Reading a helical minibinder against a phosphoesterase domain, mutation by mutation

The surface covered here is a mostly greasy patch with polar and charged residues around it, on a calcineurin-like phosphoesterase domain-containing protein known from metagenomes. The binder is a 66-residue helical minibinder. Structures and outcomes alike are computed, not measured: treat every effect below as a plausible prediction from a structural model that nobody has verified.

Target sequence: MYWFSADFHLGHFNIIEYTNRPFKTIEEMDETIINNFNSVVNKDDIIVHAGDFTLLHNKELIYKKYINRLKGNNLFLRGSHDYWLPKTARHIFEKEINGKFVVVCHYAMRTWARSHWNSFMLYGHSHGRLEPIGKQYDIGVDNNNFYPVSFDQIIEIMKTRSDNPNFIKERK

Starting binder sequence: SVDGMTDVDLRARAYDAIEFNLGLTEAEKERMIEALSRLEVVYFEKLPLSAQSRADYETLREILRQ

The two are predicted to dock like this:
């Protein structure tokens, strides 16, 4: 099963006030996000994170406190702040999953690969404040009750959405 | 001024400076990230301050003072 999420901001003191997250402390926030994640994600699942996982820099600390506690196989895309990732970390994930082409990026794209042919674009960064166009969806925790979003949920969401109105038709 | 800031406020200012990349060279950013990386272990694991920790806070002050 594929899962998608973004914008955990683990260990980030100011994010609670900045985005009005319903937590009193960083510890409460971090534990809630991790517990929610582990309550739905299974050992063999694949999770694509669309950036802003943590603003911390110490990779060993990040693994010890956070990553090693997450179930499944976690793939991390670079967002606005992911300095803990290697310089070679990818910004965009593109894959055909069960016959659907899926594009994942920290930032919402105006057009994306196959964006007018029932291709999904999953984004973060906006903390629930950016309205999707076409078959887009904000997979950030702020938009999803601090849970990751399954591919099956994405399929259901996209059933009611049209293709991207901003597509570029090929000449001839 | 950064010389009068508490350790907590100094860290917060450093994260903002890196996040918004205001007036930092790449070398300064790398130095701040290294200092913060060590300090993160100290404050998240509630370790006592060391000579290294004090040097790391001075690195943050030096860079942010400009």
């Amino acid at each position: 099963m594929y899962w998608f999420s973004a914008d955990f901001h683990l260990g980030h003191f100011n994010i609670i006030e900045y985005t009005n997250r319903p937590f009193k402390t960083i510890e409460e926030m971090d534990e809630t996000i991790i517990n929610n994640f582990n309550s739905v994600v299974n050992k063999d699942d694949i999770i694509v994170h669309a950036g802003d996982f943590t603003l911390l820099h110490n990779k060993e600390l990040i693994y010890k406190k956070y990553i090693n506690r997450l179930k499944g196989n976690n793939l991390f895309l670079r967002g606005s702040h992911d300095y803990w990732l290697p310089k070679t970390a990818r910004h965009i994930f593109e894959k055909e999953i069960n016959g659907k082409f899926v594009v994942v990026c920290h930032y919402a794209m105006r057009t994306w690969a196959r964006s007018h042919w029932n291709s999904f674009m999953l984004y973060g960064h906006s903390h629930g404040r950016l309205e999707p166009i076409g078959k887009q969806y904000d997979i950030g925790v702020d938009n999803n009750n601090f849970y990751p979003v399954s591919f099956d949920q994405i399929i259901e969401i996209m059933k009611t959405r049209s293709d991207n109105p901003n597509f570029i038709k090929e000449r001839k | 001024s950064v010389d009068g800031m508490t350790d907590v406020d100094l860290r917060a200012r450093a994260y903002d400076a890196i996040e918004f990349n205001l007036g930092l060279t790449e070398a300064e950013k790398e130095r701040m990230i290294e200092a913060l990386s060590r300090l993160e272990v100290v404050y998240f694991e509630k370790l006592p301050l060391s000579a290294q920790s004090r040097a790391d806070y001075e690195t943050l002050r030096e860079i942010l003072r400009q």

On the target, loops supply Gly11, Phe13, Leu55, Leu56, His57, Asn58, Ser80, His81 and Tyr83. Helices add Asn14, Tyr18, Ile26, Glu27, Leu61, Lys64, Lys65 and Tyr66. The binder meets this patch with its first two helices. In the starting model, binder Glu40 hydrogen-bonds to target His57 and Asn58, Ser37 to Asn58, and Glu19 to His81, while Phe44 sits against Leu56, Leu61 and Lys65. Each round below is compared with the parent sequence, meaning the best design so far.

Round 1. The mutation is E45R, on helix 2. Introduced into the binder, it gives an affinity that is predicted to be compromised, so the parent sequence stays. Glu45 forms a salt bridge with target Lys64. The model finds no reliable placement for Arg45, but a positive side chain facing a lysine would probably repel it rather than pair with it.

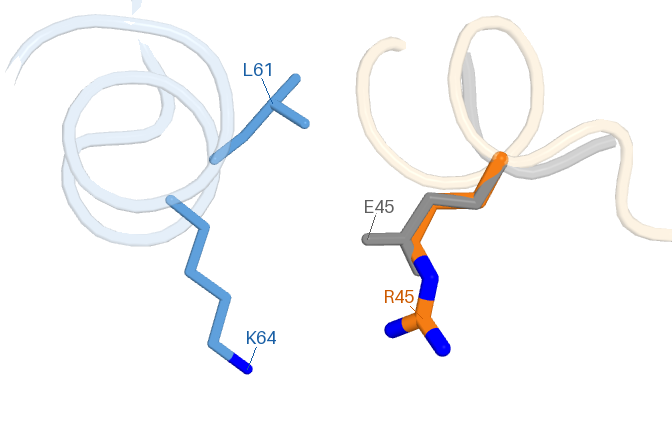
Close-up of E45R, old side chain gray and new one orange, with target residues Leu61 and Lys64 in blue. Here and below, any dashes link polar atoms that lie close in one sampled model; the description keeps to bonds found in a majority of the models.

Round 2. Two helix 2 mutations go in together, K29G and F44V. The variant behaves as a badly compromised binder in the model, and the parent sequence is kept. Lys29 hydrogen-bonds to target Tyr83, and Phe44 covers Leu56, Leu61 and Lys65. Neither replacement is placed reliably. Glycine has no side chain to reach Tyr83, and valine is smaller than phenylalanine, but this round can't say which change matters.

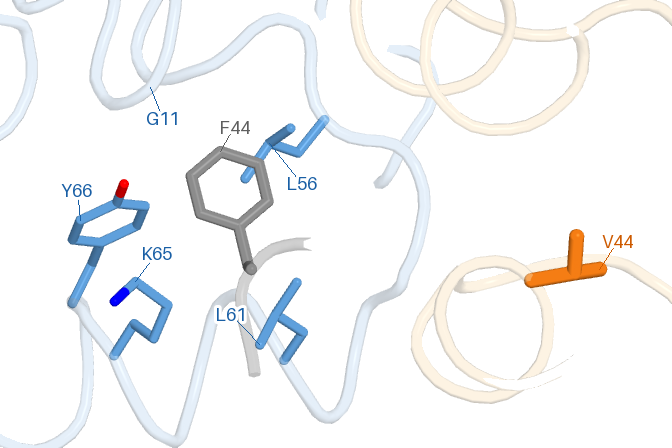
Close-up of F44V laid onto the earlier design's pose, with target residues Gly11, Leu56, Leu61, Lys65 and Tyr66.

Round 3. This pair is E19K on helix 1 and K29W on helix 2. Together they are expected to lower affinity for the target, and the parent sequence is unchanged. Glu19 hydrogen-bonds to target His81, and Lys29 does the same with Tyr83. Neither new side chain has a dependable position. Both original polar partners are replaced at once, which may be the problem, but the blame can't be divided.

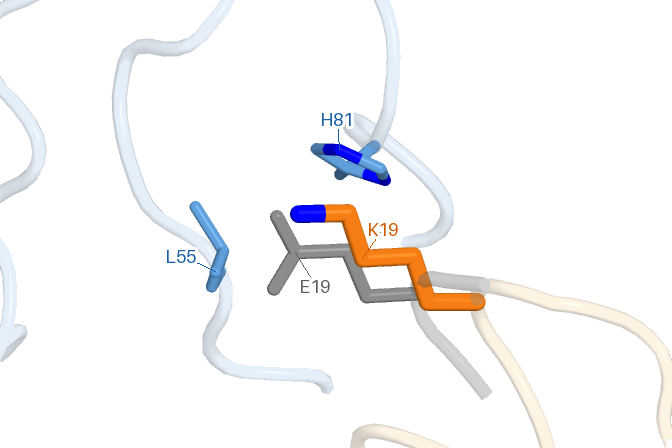
Close-up of E19K, with target residues Leu55 and His81.

Round 4. Here F44V is tested alone. Predicted binding holds roughly steady versus the parent sequence, which is not replaced. Val44 keeps Leu61 and Lys65 but loses Leu56. The whole pose shifts: binder Val8 gains His12 and Leu55, and Asp9 hydrogen-bonds to His12, while Ile18 loses Tyr83 and Glu19 loses His81. The gains may offset the losses. It also means F44V alone doesn't account for round 2, which leaves K29G, or the combination, as the likelier cause.

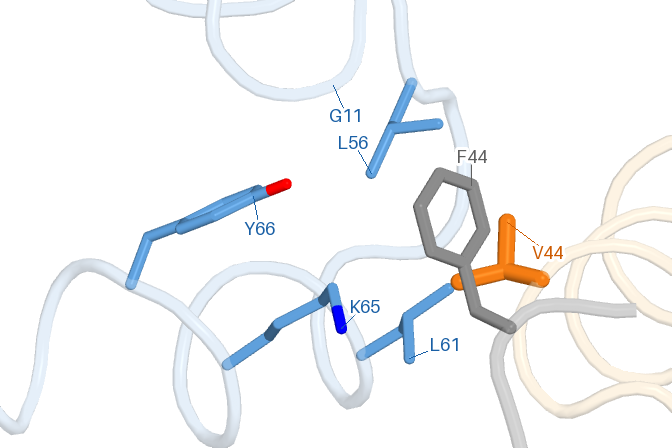
Close-up of F44V, with target residues Gly11, Leu56, Leu61, Lys65 and Tyr66.

Round 5. The mutation is V41I, on helix 2. The interface is likely worse than that of the parent sequence, which carries on. Val41 only grazes target Asn58 and Leu61, whereas Ile41 makes fuller contact with Asn58. Elsewhere, Lys29 loses its hydrogen bond to Tyr83, and Glu19 now reaches His81 through its backbone instead of its side chain. The extra bulk possibly costs more nearby than it earns locally.

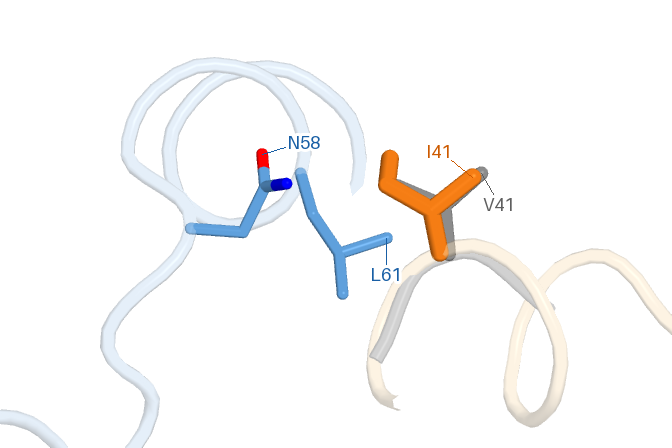
Close-up of V41I, with target residues Asn58 and Leu61.

Round 6. The mutation is F20Y, on helix 1. Affinity of the binder for the target, with the parent sequence as reference, is predicted to increase, so F20Y is carried forward. Neither Phe20 nor Tyr20 holds a steady contact with the target, and the Lys29 hydrogen bond to Tyr83 even disappears. The contacts don't explain this gain.

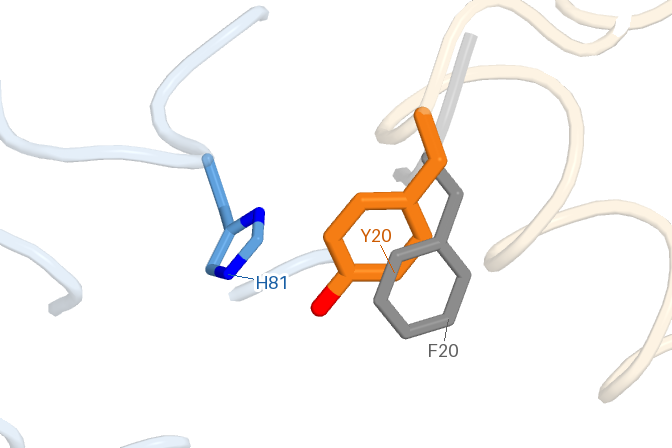
Close-up of F20Y, with target residue His81.

Round 7. The mutation is R11M, on helix 1. Introduced into the binder, it gives an affinity that is predicted to be improved, and it joins the parent sequence. Arg11 has no steady partner, while Met11 rests against target Phe13. Val8, Ala12 and Tyr15 also come into contact with Phe13. Ile18 loses a backbone hydrogen bond to Tyr83, and Ser37 touches Asn58 less. Swapping a charged side chain for a nonpolar one probably suits an aromatic neighbor.

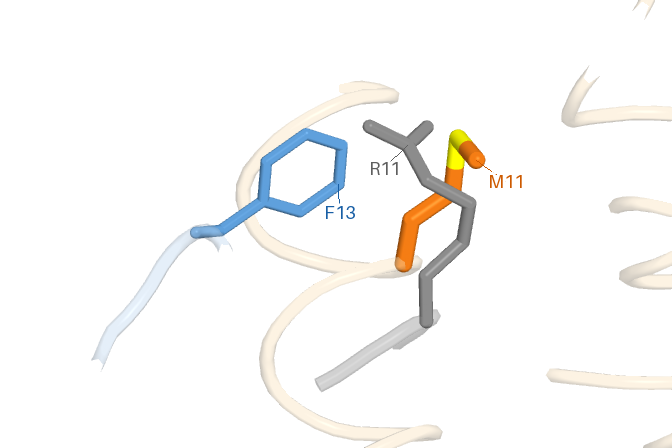
Close-up of R11M, with target residue Phe13.

Round 8. M11I and S37D are made together, on helices 1 and 2. The variant behaves as a severely compromised binder by prediction, and the parent sequence stays. Met11 covers target Phe13, and Ser37 hydrogen-bonds to Asn58 through both side chain and backbone. The model can't place either replacement with confidence. Aspartate brings a negative charge where a small neutral group sat, a plausible source of trouble, but M11I isn't ruled out.

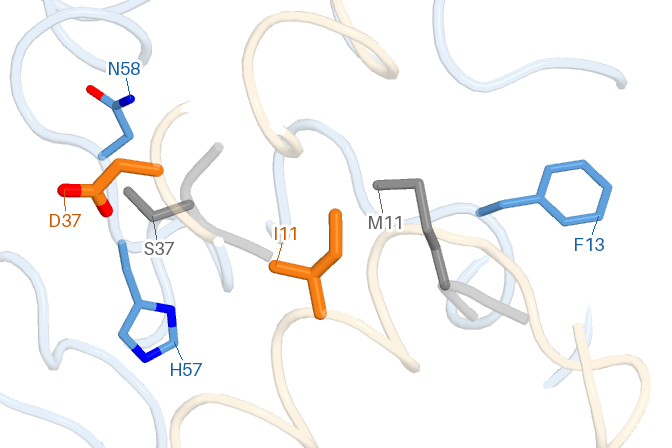
Close-up of S37D and M11I, with target residues Phe13, His57 and Asn58.

Round 9. The mutation is D9E, on helix 1. It is expected to leave affinity for the target about where it was, and the parent sequence stands. Neither Asp9 nor Glu9 has a steady target contact. The charge is the same and the side chain only slightly longer, so a small effect is unsurprising.

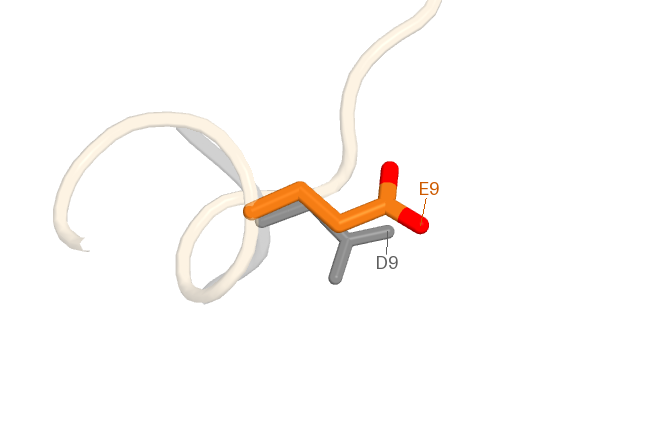
Close-up of D9E, with no target residue near enough to be drawn.

Round 10. The mutation is D16T, on helix 1. Predicted binding holds about level with the parent sequence, which isn't updated. Asp16 hydrogen-bonds to target Tyr18, and Thr16 has no steady contact. That hydrogen bond therefore seems to contribute little overall.

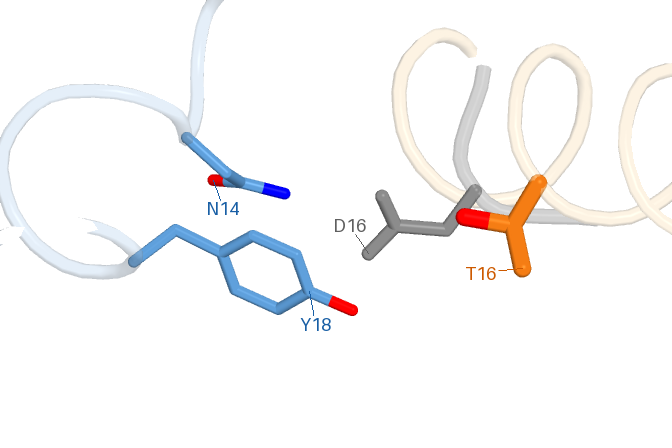
Close-up of D16T, with target residues Asn14 and Tyr18.

Round 11. K46H, in the loop after helix 2, is combined with R54L on helix 3. The interface is likely about equal to that of the parent sequence, which remains in place. None of the four side chains, old or new, keeps a steady target contact. Glu45 does pick up contact with Leu61. Both positions look peripheral, though opposing small effects could cancel in a pair.

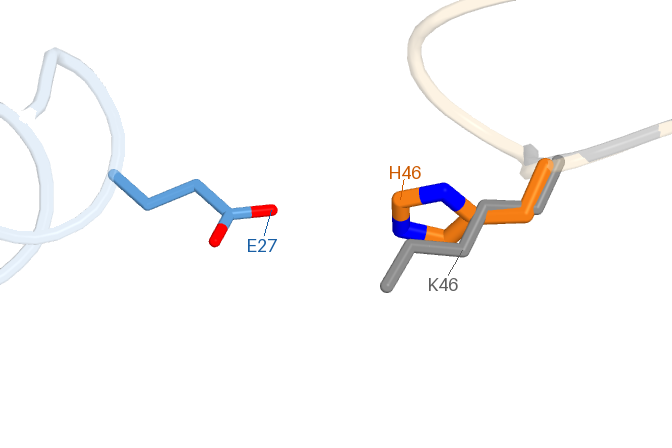
Close-up of K46H, with target residue Glu27.

Round 12. D16T returns, now with I18V, also on helix 1. Affinity for the target is predicted to increase relative to the parent sequence, and both mutations are carried forward. Thr16 lies only loosely near Asn14 and Tyr18. Ile18 sits against Tyr83, while Val18 just brushes His57. Since D16T alone is about neutral in the same parent, the gain seems to need I18V, alone or in combination. The contacts don't show why.

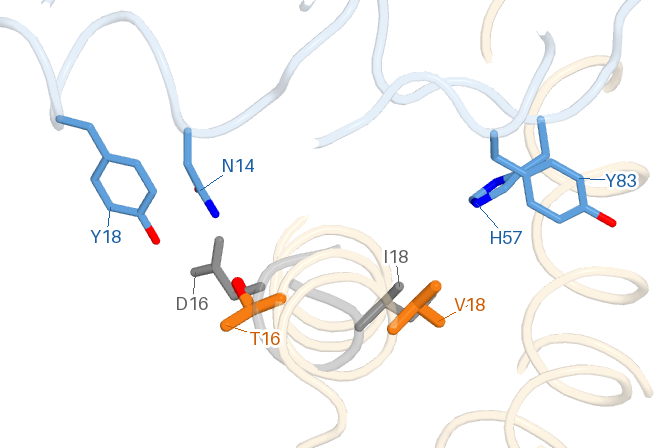
Close-up of D16T and I18V, with target residues Asn14, Tyr18, His57 and Tyr83.

Round 13. S37A and E40T are introduced together on helix 2. They give an affinity that is predicted to be heavily compromised, and the parent sequence holds. Ala37 loses the hydrogen bonds to Asn58. Thr40 keeps Leu56 but loses every hydrogen bond Glu40 makes with His57 and Asn58. Thr16 gains hydrogen bonds to Asn14 and Tyr18, and Val41 gains Leu61, but Ile33 drops Tyr83. Lost polar contacts probably dominate, with the two mutations' shares unresolved.

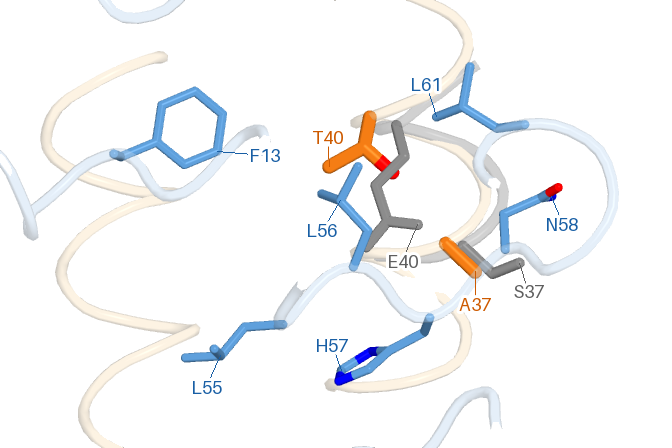
Close-up of E40T and S37A, with target residues Phe13, Leu55, Leu56, His57, Asn58 and Leu61.

Round 14. The mutation is E40W, by itself. The variant behaves as a strongly compromised binder in the model, and the parent sequence is retained. Trp40 has no trustworthy placement. It is bulky and lacks the acidic group that Glu40 offers to His57 and Asn58, which likely explains much of the drop.

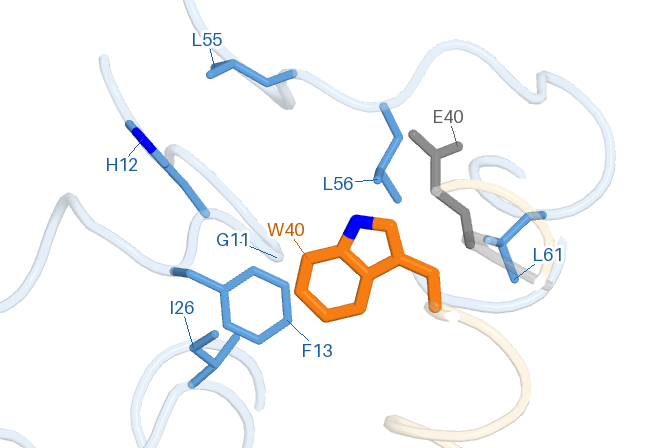
Close-up of E40W, with target residues Gly11, His12, Phe13, Ile26, Leu55, Leu56 and Leu61.

Round 15. The mutation is E40H, again alone. It is expected to lower affinity for the target by a large margin, so the parent sequence is untouched. His40 keeps Leu56 but loses His57 and Asn58. Tyr15 gains Leu55 and Val41 gains Leu61, while Glu19 loses Leu55, Ile33 loses Tyr83 and Leu36 loses His57. Histidine is polar, but it has no acidic group, and that seems to be what is missed.

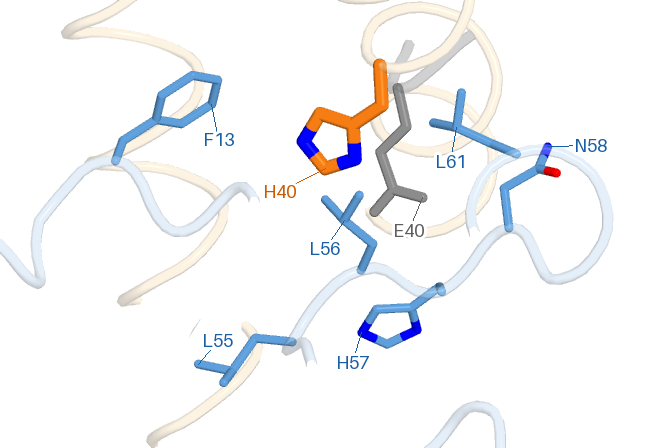
Close-up of E40H, with target residues Phe13, Leu55, Leu56, His57, Asn58 and Leu61.

Round 16. E40Q and F44A are made together on helix 2. Predicted binding deteriorates sharply versus the parent sequence, which is kept. Phe44 now touches Gly11, Phe13, Ile26, Leu56, Leu61 and Lys65. Neither new side chain is placed reliably. Glutamine lacks glutamate's charge and alanine lacks most of phenylalanine's bulk, so either could hurt, and the pair doesn't separate them.

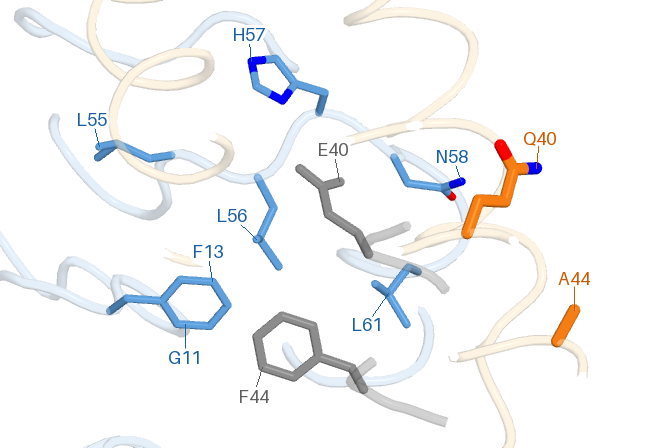
Close-up of F44A and E40Q laid onto the earlier design's pose, with target residues Gly11, Phe13, Leu55, Leu56, His57, Asn58 and Leu61.

The best design overall is the parent sequence from round 12, carrying R11M, D16T, I18V and F20Y. It is predicted to bind far better than the starting design.

Final binder sequence: SVDGMTDVDLMARAYTAVEYNLGLTEAEKERMIEALSRLEVVYFEKLPLSAQSRADYETLREILRQ

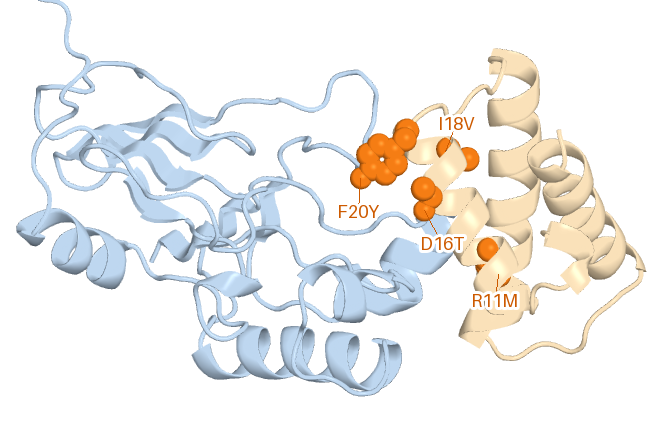
The whole final complex, target pale blue and binder pale orange, with side chains that differ from the start as orange spheres.

So what does this target want? The predictions favor, above all, a glutamate at binder position 40, facing His57 and Asn58. Tryptophan and histidine each fail badly there alone, and threonine and glutamine fail in pairs. Serine at 37 looks worth keeping for Asn58, though both of its replacements were tested alongside another mutation. Around Phe13, nonpolar side chains at 8, 11 and 12, plus Tyr15, look favorable. Ile33 and Leu36 add greasy contact with His57. At 44, phenylalanine covers the most surface; valine is tolerated in the starting design, and alanine is doubtful. Keep a negative charge at 45 for Lys64, and avoid a positive one. Valine beats isoleucine at 41 and, less certainly, at 18. Glu19 suits His81, but its one replacement came with a second mutation. Positions 9 and 16 look forgiving, and 46 and 54 probably are too. Tyr20 helps for reasons the contacts don't reveal.